Client: The target is an Lsm domain-containing protein from Venturia: MDPYTYLMQFVNQTLRIEIHDERFFIGRLKCVDQGCNLILVGTHEYRPPTDVQDQRRLITLGRHPTGHIPYESRFVGLVVIPKTQQRRLELEQQASDTNARAPFQLSPHGDHREPLRLV

The starting nanobody, numbered sequentially along its chain, is: QVQLVESGGGLVQAGGSLRLSCAASGRTSGISTMAWFRQAPGKEREFVAAVYLNGDTKYADSVKGRFTISRDNAKNTVFLQMNSLKPEDTAVYYCAARRIITGDLSEEEFAYWGQGTQVTVSS

Predicted starting complex, target first:
């Protein structure tokens, strides 16, 4: 299955999209073009804290105070995520599974999986 | 946040069949791909089969034509029908799931794992 056809199945789903500068976006996928650029609506941007690497180390060591890295969020509405910026795409929790009361309940990566780091 | 429970493993004679099941529970709405991996004694864990959210499938070459993976999205359950079993199919079979919708099917792309179920094929 080509990447465009594969991504089309997620239109109208809420996605979490991490980009290469470690920001991530949560929004509803509106459109996919043939270059696999993604258009999200209702989107929040999440920025890592400046000490995110130190906090990740504490999580790995089991010494993080909350086990959760607090990202700063802002509403950005309609955004286009270019294919070249897309580092990691995940299907986000559907509102119906949580009684539709916590649509922006965030955890970095959701499963505490560390991204690959290139030096 | 997602728990995976396998069932259906056991002892079977060569040429026989088994059907494995794996039920996902917890926060399952974000599961994009479910898969089976297996690990034989003294070998690395290897990919067996995967099923995507849309029902598309992928198989390791060693099991094509003999194994069938299927998924019930309403129950968040994946099945592996294993036919024409051979002694080399003997392994612990692991159910795996992921939220990621991009990337390959390497085991590093799967965040959630069951405990495994033993399949033993006697000659």
């Amino acid at each position: 299955m080509d990447p465009y056809t594969y991504l089309m199945q997620f239109v109208n789903q809420t996605l979490r999209i991490e980009i290469h500068d470690e920001r991530f976006f949560i929004g509803r996928l509106k459109c996919v073009d043939q270059g696999c650029n993604l258009i999200l609506v209702g989107t929040h941007e999440y920025r890592p804290p400046t000490d995110v690497q130190d906090q990740r180390r504490l999580i790995t060591l089991g010494r993080h105070p909350t086990g959760h890295i607090p990202y700063e969020s802002r509403f950005v509405g309609l955004v286009v995520i270019p294919k070249t910026q897309q580092r990691r795409l995940e299907l986000e929790q559907q509102a119906s599974d949580t009684n539709a009361r916590a649509p922006f309940q965030l955890s970095p990566h959701g499963d505490h999986r560390e991204p690959l780091r290139l030096v | 946040q997602v728990q995976l429970v396998e069932s259906g493993g056991g002892l079977v004679q060569a040429g026989g069949s088994l059907r494995l099941s794996c039920a996902a529970s917890g926060r399952t709405s974000g599961i994009s791909t479910m898969a089976w991996f297996r690990q034989a004694p003294g070998k690395e864990r290897e990919f067996v089969a995967a099923v995507y959210l849309n029902g598309d499938t992928k198989y390791a070459d060693s099991v094509k034509g003999r194994f069938t993976i299927s998924r019930d999205n309403a129950k968040n359950t994946v099945f592996l029908q294993m036919n024409s079993l051979k002694p080399e199919d003997t392994a612990v079979y692991y159910c795996a799931a992921r939220r990621i919708i991009t990337g390959d099917l390497s085991e590093e792309e799967f965040a959630y794992w069951g405990q495994g179920t033993q399949v033993t094929v006697s000659s």

Consultant: All structures and outcomes here are computed rather than measured, with binding changes reflecting how a structure prediction model scores each variant's interface.

Client: The first candidate combines G30N and I101Y. Binder G30 grazes target L91 and E92, while I101 sits against F10, L15 and L89, its backbone hydrogen-bonding to Y6 and L89.

Consultant: The pair is predicted to impair binding, and no reliable pose emerges. Tyrosine may be too large for that hydrophobic patch, though G30N could contribute.

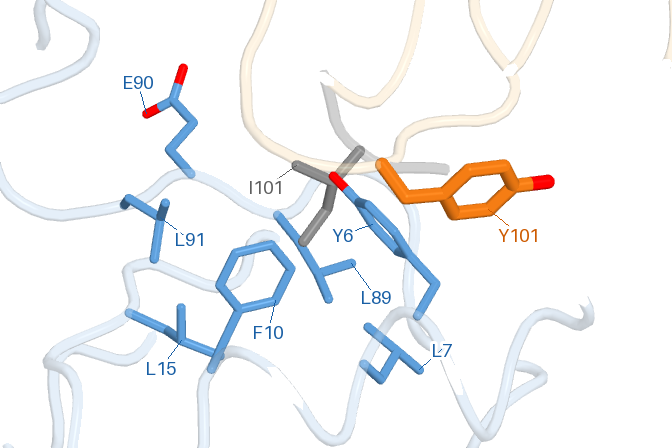
I101Y near target F10, L15 and L89, with the old side chain gray, the new one orange and target residues blue. Dashes in these pictures mark polar contacts in a single prediction; the text follows the consensus of the predictions, so the two can differ.

Client: What about T57A with I101L? T57 has no lasting target contact, and I101 occupies that same patch.

Consultant: This is inferior by the score, with uncertain placement. Leucine keeps the hydrophobicity but moves the branch, so shape may matter, although T57A clouds the comparison.

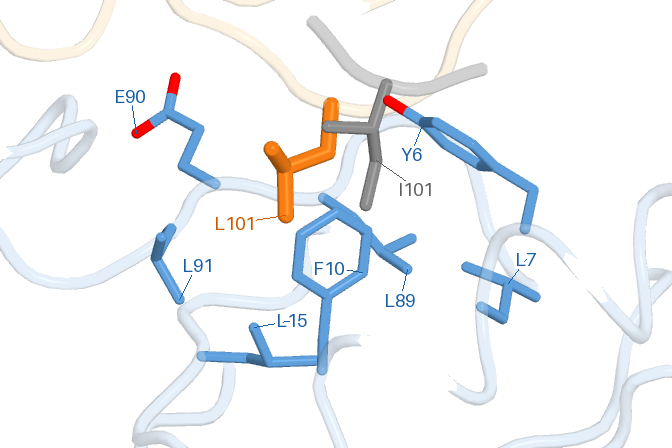
I101L near target F10, L15 and L89.

Client: And E108R, at a CDR3 position with no steady hold on the target?

Consultant: It is expected to hurt. The model cannot settle on a pose, and the contacts don't explain why.

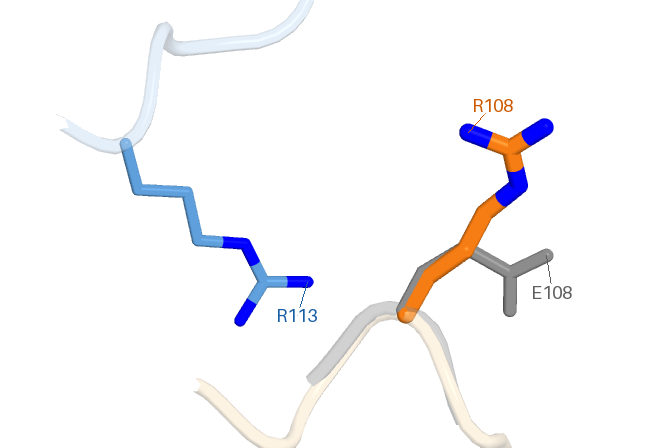
E108R overlaid on the earlier pose, with target R113.

Client: N54 in CDR2 rests against target Q9 and hydrogen-bonds to it through its own backbone. How does N54D fare?

Consultant: It brings a predicted loss and no dependable pose. Negative charge may be unwelcome beside Q9.

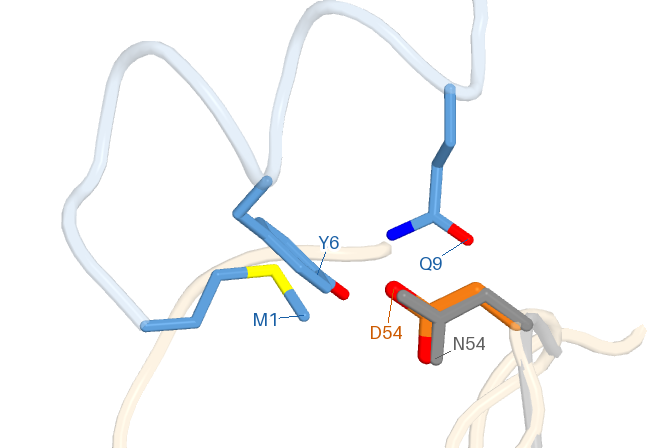
N54D overlaid on the earlier pose, with target M1, Y6 and Q9.

Client: Next is L53N with I100W. L53 touches target F10, and I100 lies against R88 and E90.

Consultant: Together they are predicted to destabilize the complex, leaving its geometry unclear. Polarity beside F10 or bulk at 100 could be responsible.

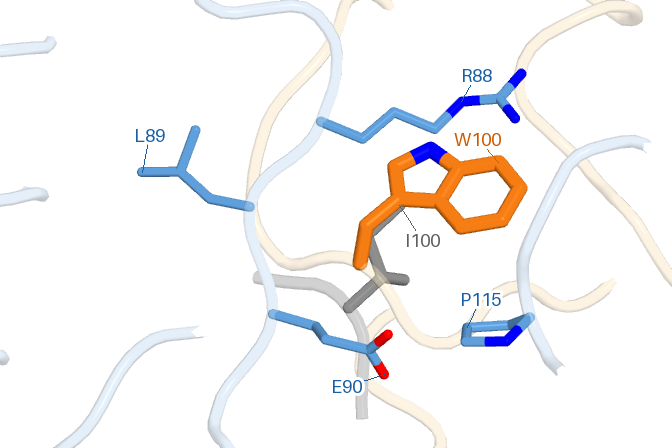
I100W near target R88, L89 and E90.

Client: What of S29R with T102G? S29 hydrogen-bonds to target Q94 and D97, and T102 leans on L89.

Consultant: Binding is predicted to suffer, with no trustworthy pose. Arginine may overcrowd serine's site, or glycine may loosen CDR3.

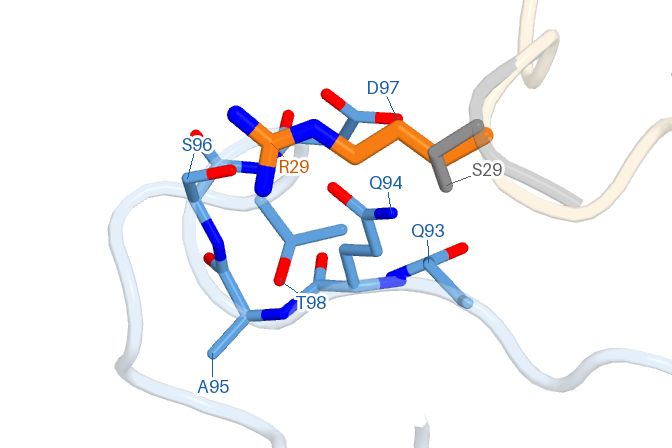
S29R overlaid on the earlier pose, with target Q94 and D97.

Client: Suppose I101L comes with T102S, changing neighbors that both touch target L89.

Consultant: That is another predicted loss without a clear pose. Both candidates carrying L101 fall behind, which suggests isoleucine fits better, but neither isolates it.

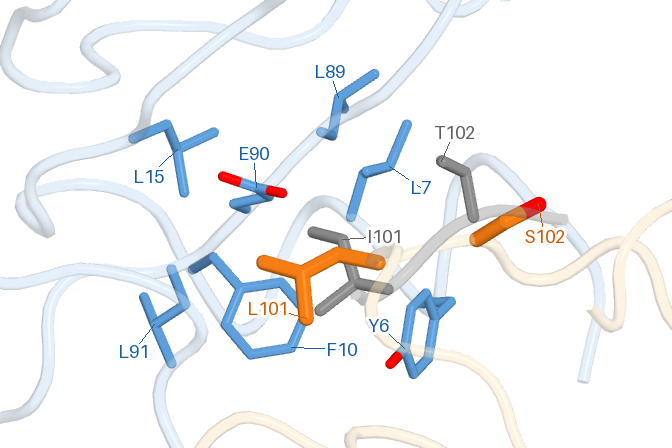
I101L and T102S near target F10, L15 and L89.

Client: And A111S, where the alanine makes no regular target contact?

Consultant: The score is essentially unchanged. Serine finds no partner either, so the starting design remains the reference.

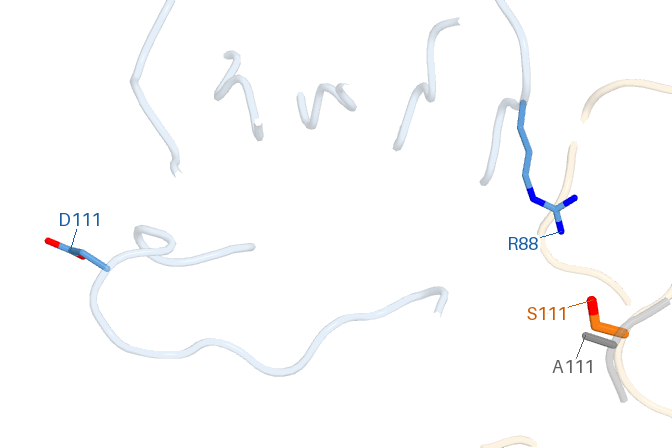
A111S with target R88 and D111.

Client: Its neighbor F110 also lacks a steady target contact. What does F110L do?

Consultant: It is expected to hurt, and the pose becomes doubtful. Contacts offer no explanation, though the ring might support CDR3 from within.

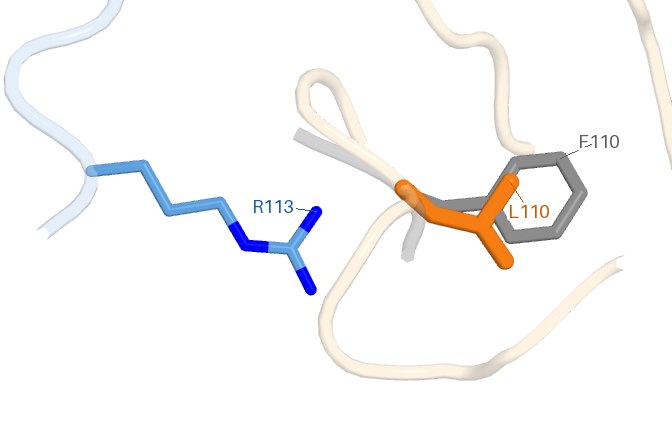
F110L overlaid on the earlier pose, with target R113.

Client: Now take S32A in CDR1 with G103L in CDR3. Neither original residue consistently touches the target.

Consultant: The predicted gain is large, and this becomes the reference. In a shifted pose, A32 meets target F10 and L91, while L103 covers M1, P3 and Y6. Binder Y52 reaches M1, and L53's backbone bonds to Q9. I101 trades its hydrogen bond to Y6 for packing, and T102 leaves L89. Added hydrophobic burial probably helps, but the credit cannot be divided between the swaps.

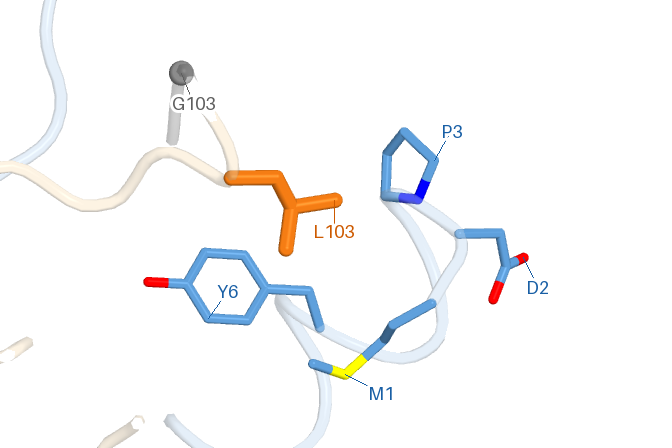
G103L near target M1, P3 and Y6, with the old binder overlaid on the new pose.

Client: In this reference, S29 only brushes target L91 through Q94. What about S29L?

Consultant: It is far inferior by the score, with no convincing pose. Such light contacts explain little, but this polar stretch may favor a small residue.

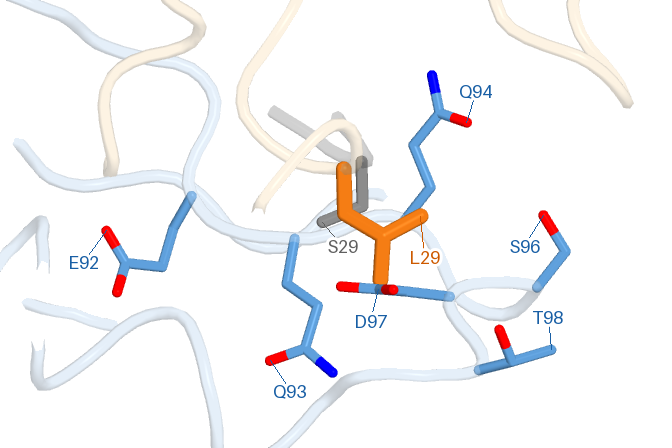
S29L overlaid on the earlier pose, with target E92, Q93 and Q94.

Client: D56 in CDR2 sits against target M1. How does D56S compare?

Consultant: It is predicted to improve binding and joins the reference. Serine only skims M1, while binder L53 picks up target Q94. Removing a charge beside the nonpolar methionine may be the benefit.

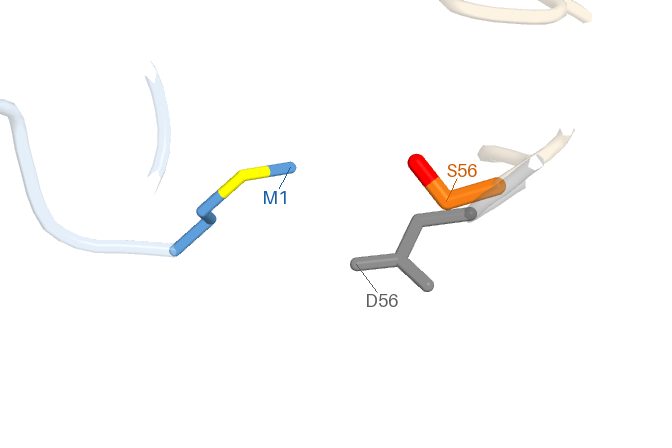
D56S beside target M1.

Client: And L103V, at the leucine covering target M1, P3 and Y6?

Consultant: That gives a steep predicted loss and an unresolved pose. Valine probably falls short of the patch, suggesting that leucine's reach matters.

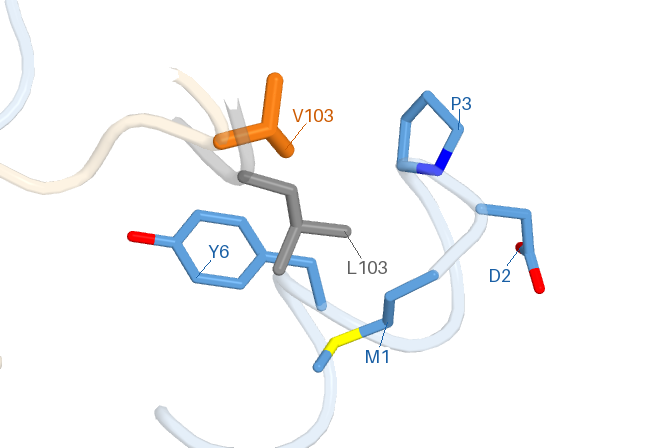
L103V near target M1, P3 and Y6.

Client: Consider I31D with L53D. I31 grazes target L91 and Q94. L53 contacts both, along with F10, and its backbone bonds to Q9.

Consultant: They are predicted to destabilize the complex severely, and no firm pose remains. Carboxylates would be costly to bury near F10 and L91, though either swap could dominate.

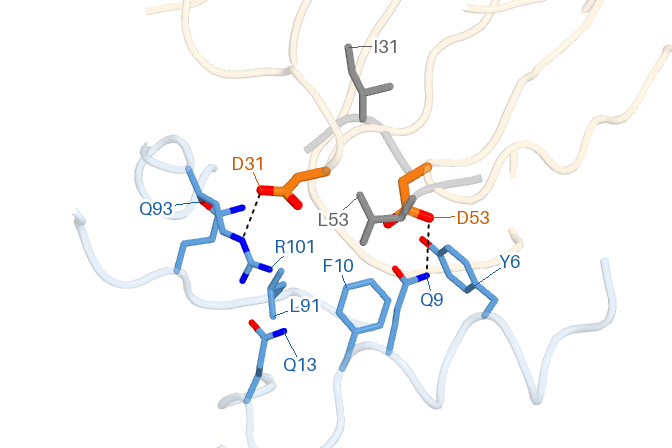
L53D and I31D near target Q9, F10 and L91.

Client: R99 forms a salt bridge with target E92 and hydrogen-bonds to L91's backbone. What happens with R99F?

Consultant: It is expected to hurt badly. Phenylalanine merely rests on target E90, and the pose moves, separating binder S29 from Q94 and A32 from F10 and L91. Arginine's polar bonds likely anchor this strand.

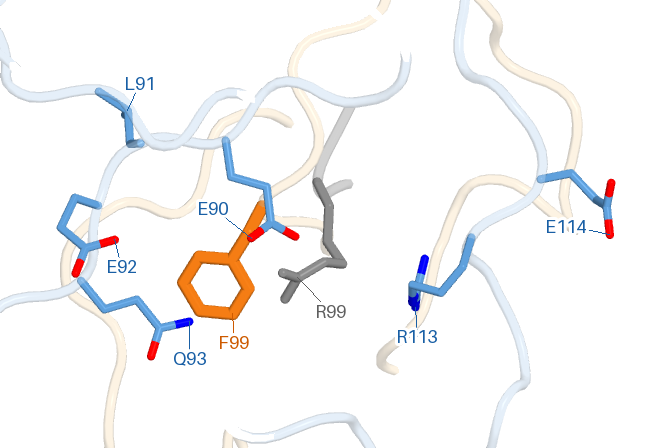
R99F near target E90, L91 and E92.

Client: What about I100W alone? Isoleucine here touches target R88.

Consultant: The predicted loss is large. Tryptophan still touches R88, binder E109 gains a salt bridge to it, and I101's backbone bonds to target Y6. Yet the pose shifts, costing those same S29 and A32 contacts. The bulky ring probably displaces CDR1 indirectly.

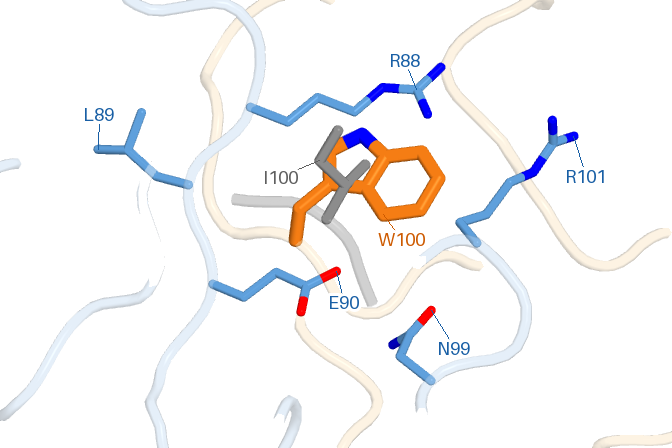
I100W near target R88, L89 and E90, with the old binder overlaid on the new pose.

Client: Back at N54, which still packs and bonds with target Q9, how does N54R do?

Consultant: It is superior by the score and becomes the reference. Arginine keeps those contacts and adds a hydrogen bond to Q9's backbone. Binder T33 now bonds to target Y6 and S56 to Q9, while L53 leaves L91 and T102 loses a backbone bond to Y6. A long hydrogen-bond donor seems to suit this spot, consistent with the loss for aspartate, which cannot donate.

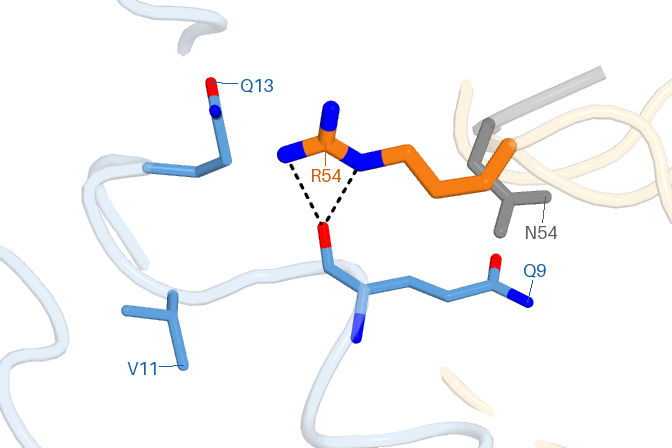
N54R near target Q9, V11 and Q13.

Client: And S29Y with A32K? S29 pairs backbones with target Q94 and touches D97, while A32 nestles against F10 and L91.

Consultant: These are predicted to impair binding sharply, leaving no credible pose. Lysine would bring charge into a hydrophobic site, and tyrosine may crowd position 29.

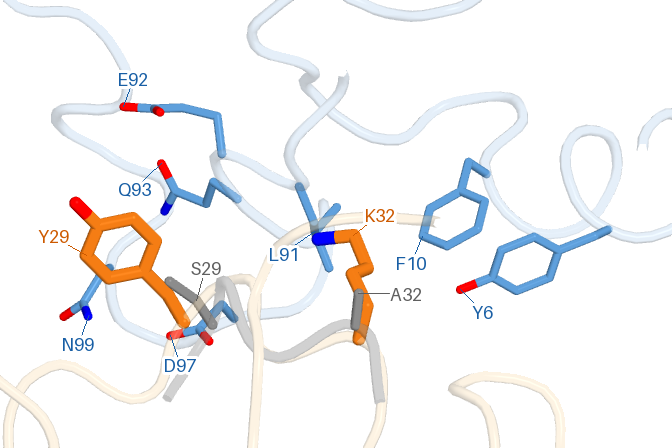
S29Y and A32K overlaid on the earlier pose, with target F10, L91 and D97.

Client: Which design comes out best overall?

Consultant: The one carrying S32A, G103L, D56S and N54R, which is far superior to the start by the score and has a confidently modelled interface: QVQLVESGGGLVQAGGSLRLSCAASGRTSGIATMAWFRQAPGKEREFVAAVYLRGSTKYADSVKGRFTISRDNAKNTVFLQMNSLKPEDTAVYYCAARRIITLDLSEEEFAYWGQGTQVTVSS

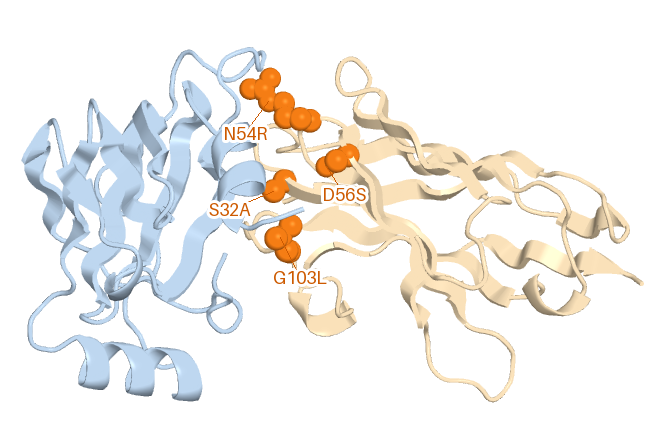
The final complex, with the target pale blue, the binder pale orange and side chains differing from the start as orange spheres.

Client: So what does this target want from a binder?

Consultant: The predictions favor well-fitted aliphatic side chains on its hydrophobic surface: I101 against target Y6, F10, L15, L89 and L91, A32 and L53 by F10, and L103 over M1, P3 and Y6. Binder I101 and R99 pair backbones with the target strand at L89 and L91, with R99 also supplying the salt bridge to E92. Around target Q9, they favor hydrogen-bond donors, arginine at 54 and serine at 56.

They disfavor acidic residues at binder 54 and 56, aromatics at 99 and 100, a shorter side chain at 103 and larger ones at 29. Changes at 108 and 110 are also risky despite their lack of steady contacts. The case against replacing I101, or putting polar or charged residues at 31, 32 and 53, is less certain because it rests on paired swaps.